Q: The target is a NIPSNAP domain-containing protein from Actinomycetota: MRFELRTYDIIAGGMQDWLTLFAGKVVPMHEKFGMPVRAAWVDEGRSQFIWVREFIGSGTLAEQEARYRASPERAEVIGDEPRKFILNMQVQVVAKAFPG

The starting binder is a nanobody, numbered sequentially along its chain: QVQLQESGGGLVQAGGSLRLSCAASGSFVSIDDAGWYRQAPGKEREQVAGIDSGGVTSYADSVKGRFTISRDNDTVYLQMNSLKPEDTAVYYCAAWLIRRSNTTRYFNYWGQGTQVTVSS

Predicted structure:
Amino acid sequence: MRFELRTYDIIAGGMQDWLTLFAGKVVPMHEKFGMPVRAAWVDEGRSQFIWVREFIGSGTLAEQEARYRASPERAEVIGDEPRKFILNMQVQVVAKAFPG
Amino acid sequence: QVQLQESGGGLVQAGGSLRLSCAASGSFVSIDDAGWYRQAPGKEREQVAGIDSGGVTSYADSVKGRFTISRDNDTVYLQMNSLKPEDTAVYYCAAWLIRRSNTTRYFNYWGQGTQVTVSS
């Protein structure tokens, strides 16, 4: 299956609130849409958030992403709240280097 | 030098219309999700409308049926009809701008804001 490695620069002072939003709303919503979060990290300086999601649903990555982004549930529960915290995002499509 | 520039704000009588524009300029590939936000004195900034890269739109309940968001290449629009005094606020455009290289990078940009004042 295919994965995305995502790296976010978070506004100064915003990491804790971002983590609360991520764990409380983003993670459960991703699970619901077949895009489970597989790992997440904060760098030592607490300004960068790094995480991995898997795409286990049907269709291409673009199709799965589009269904998630278009859902009324995501709009209602999360909306545009992440924009308050994220300065920029880097996204890289990756695959497992090793079977298993 | 990437910039978002709002235009089209101003003073209008209740029941009137305004069309806001948000033009993106500088070195970038494309606009991803974009939206219009507003902030009245003493209130939190709220999203009034959003539009994703596929053209799917969303609206706050307070403006549904009166405001229409749309996009055209590097410009995002907000048509505001049947304006009310309660719509008085500074309106901001925000968008994720994409730069592509070995990885895809999304940058969160905000415009400077444009004042909309609706008089009775």

How does it sit?

A: Its CDR3 runs along a target strand, with Thr104, Tyr106 and Asn108 pairing backbones with the target's Val91, Met89 and Leu87. Trp96 and several framework residues surround target Arg83, while CDR1's Asp32 and Asp33 form salt bridges with target Arg69. Every structure and binding effect here is a computed prediction, not a measurement.

Q: Does the Asp52→Leu, Asn108→Met variant retain less predicted affinity than its parent, the best design so far?

A: Yes, far less, and no reliable pose emerges. Asp52 in CDR2 only grazes target Arg69, but Asn108 hydrogen-bonds to target Arg83 and the Ile86 backbone. Methionine cannot copy that polar network, a plausible cause of the drop.

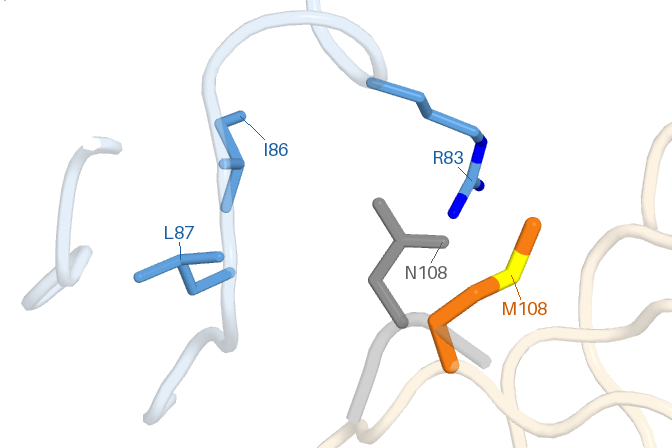
Asn108→Met beside target Arg83, Ile86 and Leu87, with the old side chain gray, the new orange and the target blue. Only one of the repeated predictions is pictured each time, with dashes for its possible hydrogen bonds; some don't hold up in repeat predictions, and the text doesn't count them.

Q: Say whether Ser53→Asp with Trp96→Arg raises predicted binding.

A: It doesn't; it lowers it sharply, leaving the pose uncertain. Ser53 is peripheral, whereas Trp96 lies against target Arg83, Ile86 and Met89. Arginine there probably loses greasy contact and repels Arg83.

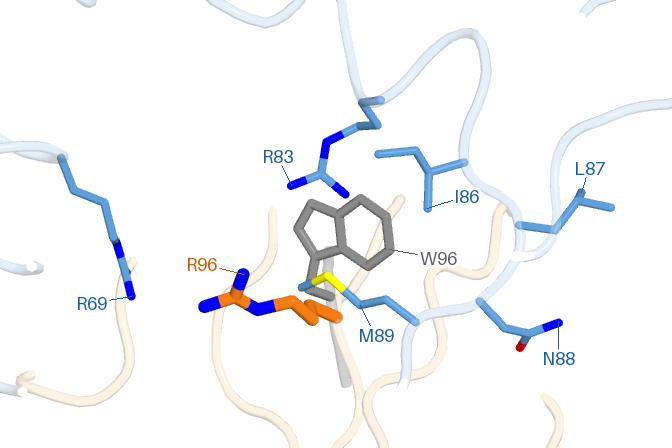
Trp96→Arg near target Arg83, Ile86 and Met89.

Q: Is modelled binding lower or higher after Asp32→Tyr and Thr103→Ile?

A: Higher, so both carry forward. Tyr32 trades the salt bridge for packing against target Arg69, and Ile103 keeps threonine's contacts with target Gln90 and Gln92. Added nonpolar surface at either site may help.

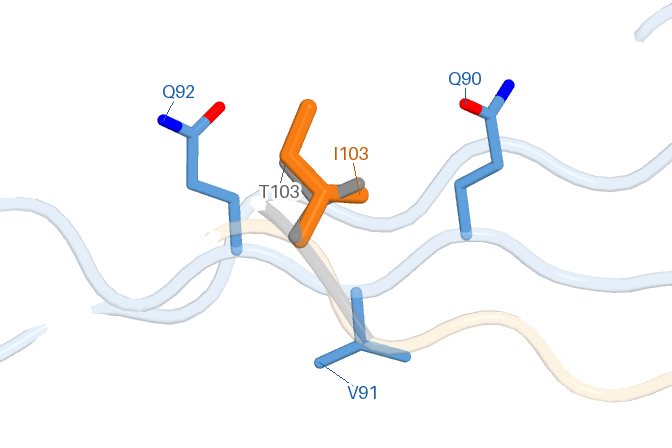
Thr103→Ile beside target Gln90, Val91 and Gln92.

Q: Would Ala95→Trp with Trp96→Asp be expected to make a weaker binder?

A: Yes, much weaker, with no dependable pose. Ala95, which just brushes target Arg83, may lack room for tryptophan. Aspartate at 96 could complement Arg83's charge, but removes the ring covering target Ile86 and Met89.

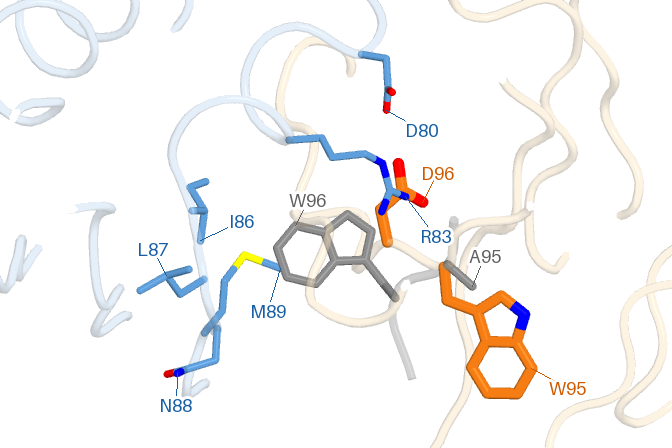
Trp96→Asp and Ala95→Trp, laid onto the parent's pose near target Arg83, Ile86 and Met89.

Q: Does the Asp52→Thr, Tyr106→Phe variant retain less predicted affinity?

A: No, it holds more and becomes the parent. Thr52 still only skims target Arg69. Phe106 drops a hydroxyl but keeps the backbone bond to target Met89 and the packing on Met89 and Val91. These unchanged contacts don't explain the gain.

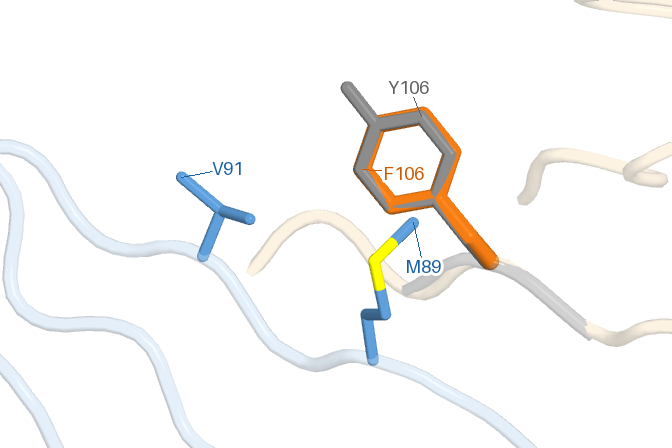
Tyr106→Phe against target Met89 and Val91.

Q: Say whether Tyr32→Gln with Phe107→Leu raises computed binding.

A: It doesn't; it lowers it. Gln32 still rests on target Arg69, and Leu107 packs against target Asn88, which the parent's phenylalanine scarcely reaches. Both rings are gone, but the contacts offer no clear cause.

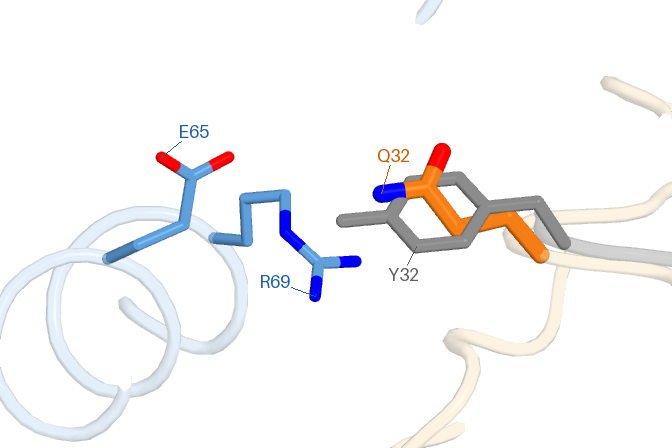
Tyr32→Gln near target Glu65 and Arg69.

Q: Is predicted binding lower or higher after Thr104→Lys and Asn108→Ser?

A: Lower. Lys104 preserves the backbone bond to target Val91. Ser108 still bonds to target Arg83 and pairs with Leu87, but loses its packing on Leu87 and its bonds to the Arg83 and Ile86 backbones. Serine seems too short for asparagine's whole job.

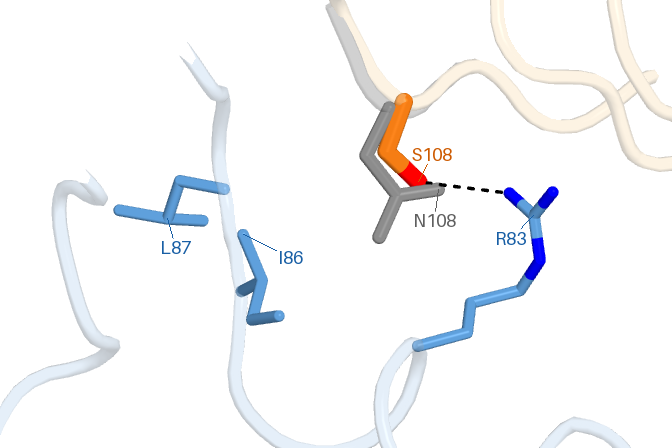
Asn108→Ser beside target Arg83, Ile86 and Leu87.

Q: Do Thr104→Ser and Asn108→Ile make a weaker binder in the model?

A: Yes, far weaker. Ser104 keeps its backbone bond, but Ile108 merely leans on target Arg83, with every hydrogen bond gone. The binder's Ala94 and Trp96 also lose their packing on Arg83, despite new contacts elsewhere. This suggests that polar bonds at 108 organize the patch.

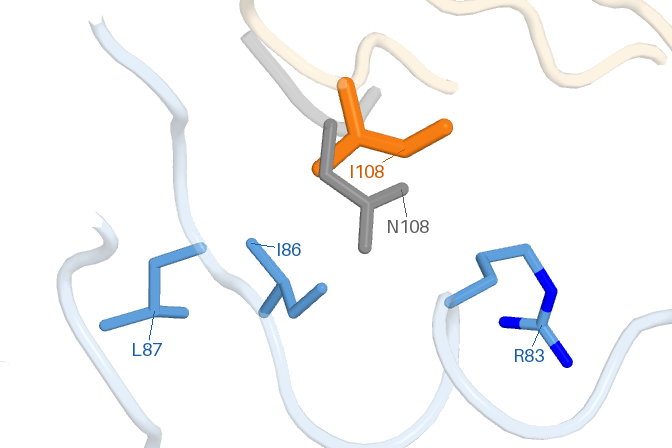
Asn108→Ile beside target Arg83, Ile86 and Leu87.

Q: Does the Ser101→Gly, Asn102→Pro variant retain less predicted affinity?

A: No, it holds more, and both changes stay. Neither old CDR3 residue steadily touches the target; Gly101 doesn't either, and Pro102 only grazes target Val91 and Gln92. Flexible glycine beside rigid proline may favor a turn that positions the pairing strand.

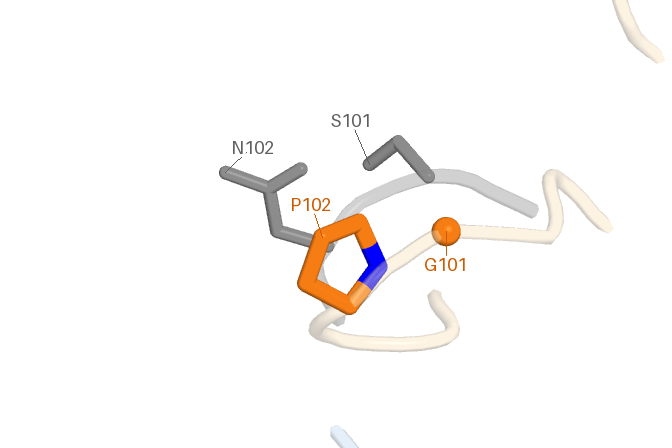
Asn102→Pro and Ser101→Gly, with no target residue close enough to draw.

Q: Say whether Ala95→Glu with Ile103→His raises modelled binding.

A: It doesn't; it lowers it greatly. His103 keeps the packing on target Gln90 and Gln92 and adds a hydrogen bond to Gln92, while Glu95 hardly contacts target Arg83. The contacts don't account for the loss, though position 95 may tolerate larger side chains poorly.

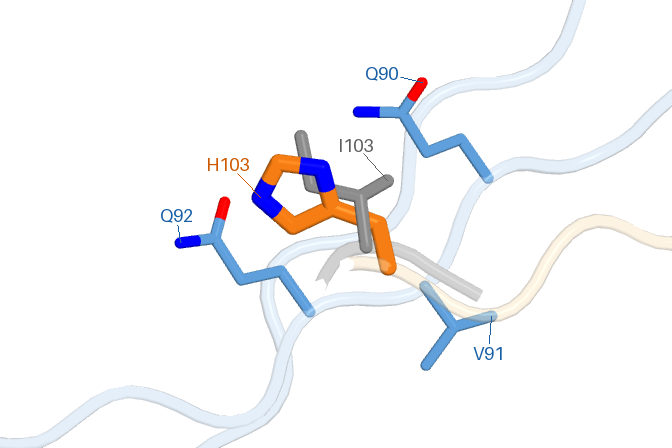
Ile103→His beside target Gln90, Val91 and Gln92.

Q: Is computed binding lower or higher after Val56→Ala and Arg105→Gln?

A: Neither; essentially the same, so the parent stays. Ala56 in CDR2 touches target Ala70, as valine does. Gln105 gives up arginine's hydrogen bond and packing with target Gln90, while the binder's Thr52 and Phe107 gain contacts that may compensate.

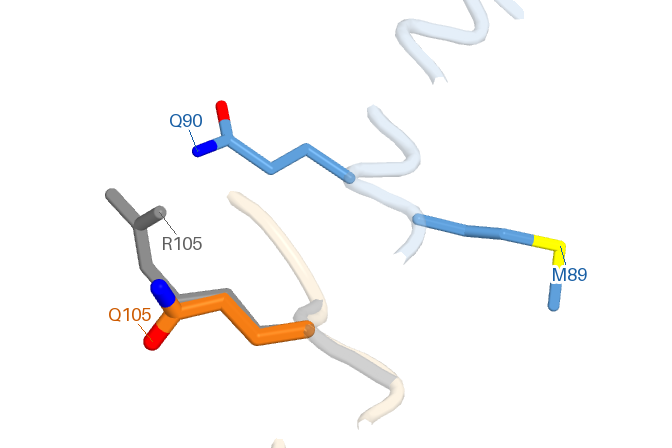
Arg105→Gln near target Met89 and Gln90.

Q: Might Tyr32→Asp with Asp33→Glu weaken predicted binding?

A: Yes, it is weaker. Asp32 makes no lasting contact where tyrosine packs on target Arg69. Glu33 keeps the Arg69 salt bridge, but its longer side chain brings negative charge close to target Asp80. Lost packing, repulsion or both could be responsible.

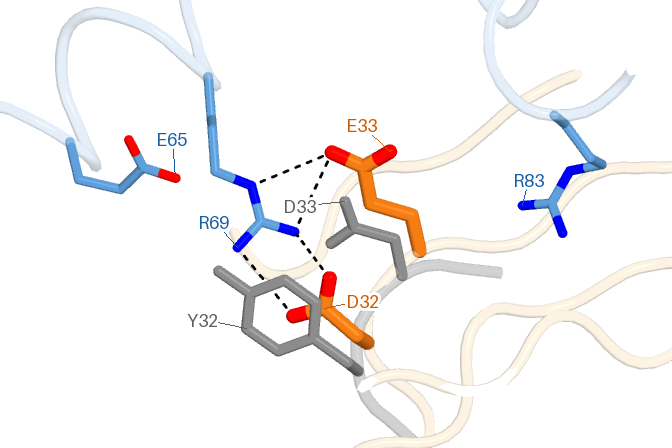
Asp33→Glu and Tyr32→Asp near target Glu65, Arg69 and Arg83.

Q: Does the Tyr32→Asp, Arg105→Gln variant retain less predicted affinity?

A: Yes, it retains less. Here Asp32 forms a salt bridge with target Arg69 in place of tyrosine's packing, and Gln105 again loses hold of target Gln90. Since Gln105 is tolerated alongside Ala56, aspartate is the likelier cause.

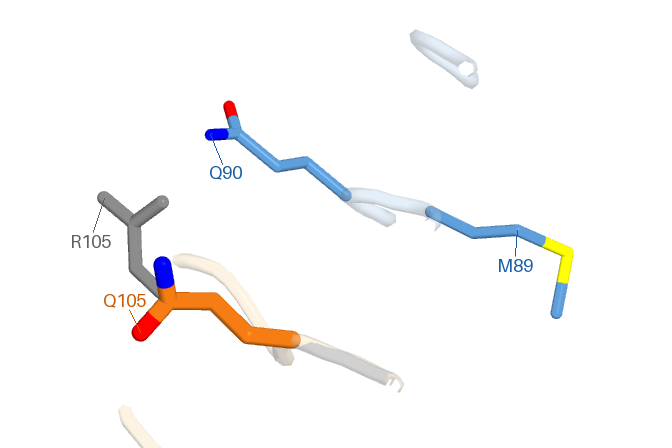
Arg105→Gln near target Met89 and Gln90.

Q: Say whether Tyr32→Phe with Asp33→Asn raises expected binding.

A: It doesn't; it lowers it steeply, and the pose becomes unreliable. Phenylalanine preserves the ring, whereas asparagine removes the charge that pairs with target Arg69. That salt bridge is the more probable loss, though neither change is isolated.

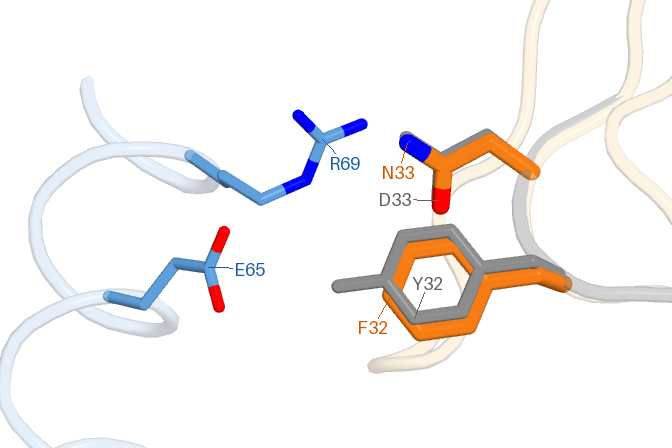
Asp33→Asn and Tyr32→Phe, laid onto the parent's pose near target Glu65 and Arg69.

Q: Is predicted binding lower or higher after Pro102→Met and Phe106→Arg?

A: Lower. Arg106 keeps phenylalanine's contacts with target Met89 and Val91 but sits near the like-charged target Arg6. Met102 loses proline's light touch, and the binder's Ile103 leaves target Gln90 and Gln92. Repulsion and a looser turn may both contribute.

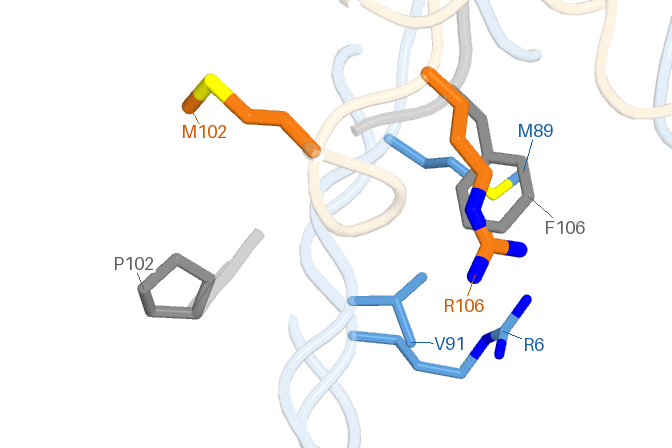
Phe106→Arg and Pro102→Met near target Arg6, Met89 and Val91.

Q: Would Phe106→Pro with Tyr109→Phe be predicted to give a weaker binder?

A: Yes, far weaker, with no trustworthy pose. Tyr109 only brushes target Arg83, but Phe106 pairs backbones with target Met89. Proline lacks the backbone NH and fits strands poorly, so it probably disrupts that pairing.

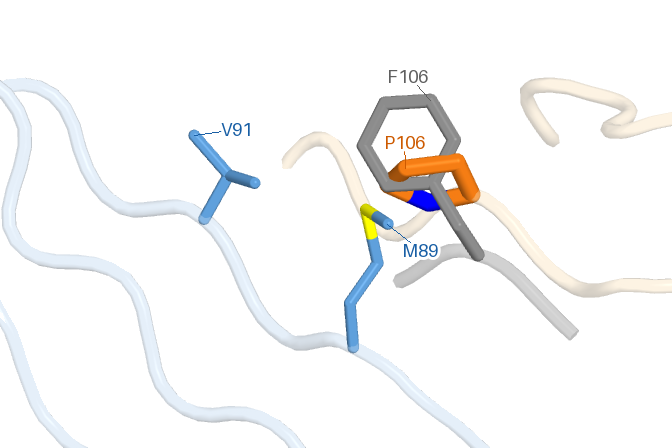
Phe106→Pro near target Met89 and Val91.

Q: Does the Tyr32→Gly, Phe106→Tyr variant retain less predicted affinity?

A: No, about the same, and the parent stays. Tyr106 makes phenylalanine's contacts, while Gly32 loses the packing on target Arg69. The ring at 32 therefore looks dispensable here, and the earlier losses may owe more to the incoming residues or their accompanying changes.

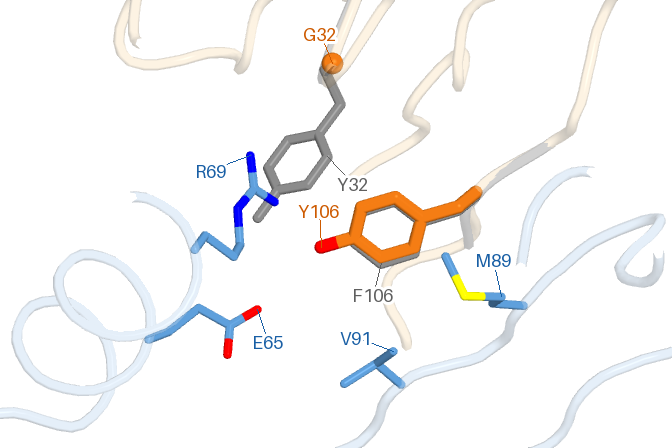
Phe106→Tyr and Tyr32→Gly near target Met89, Val91, Glu65 and Arg69.

Q: Which design comes out best?

A: The one carrying Asp32→Tyr, Asp52→Thr, Ser101→Gly, Asn102→Pro, Thr103→Ile and Tyr106→Phe. It is predicted to bind far better than the start, with moderate confidence in its interface.

Its sequence is: QVQLQESGGGLVQAGGSLRLSCAASGSFVSIYDAGWYRQAPGKEREQVAGITSGGVTSYADSVKGRFTISRDNDTVYLQMNSLKPEDTAVYYCAAWLIRRGPITRFFNYWGQGTQVTVSS

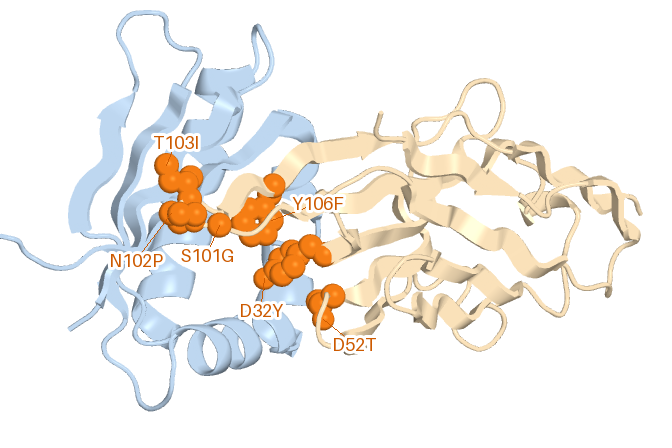
The final complex, with the target pale blue, the binder pale orange and the side chains that differ from the start as orange spheres.

Q: What does this target want from a binder?

A: The predictions favor a CDR3 that pairs with the target strand from Leu87 to Val91 through binder positions 104, 106 and 108. They favor asparagine's hydrogen bonds at 108, an aromatic ring at 106 over target Met89 and Val91, and Trp96 against target Arg83, Ile86 and Met89. Asp33 suits target Arg69, and framework Tyr37 bonds to target Asp80 and Arg83. Gly101, Pro102 and Ile103 accompany gains, while 32, 56 and 105 allow some variation.

Since the changes come in pairs, individual blame is tentative. The predictions argue against nonpolar residues at 108, charge at 96, larger side chains at 95, proline or arginine at 106, and lengthening or neutralizing Asp33.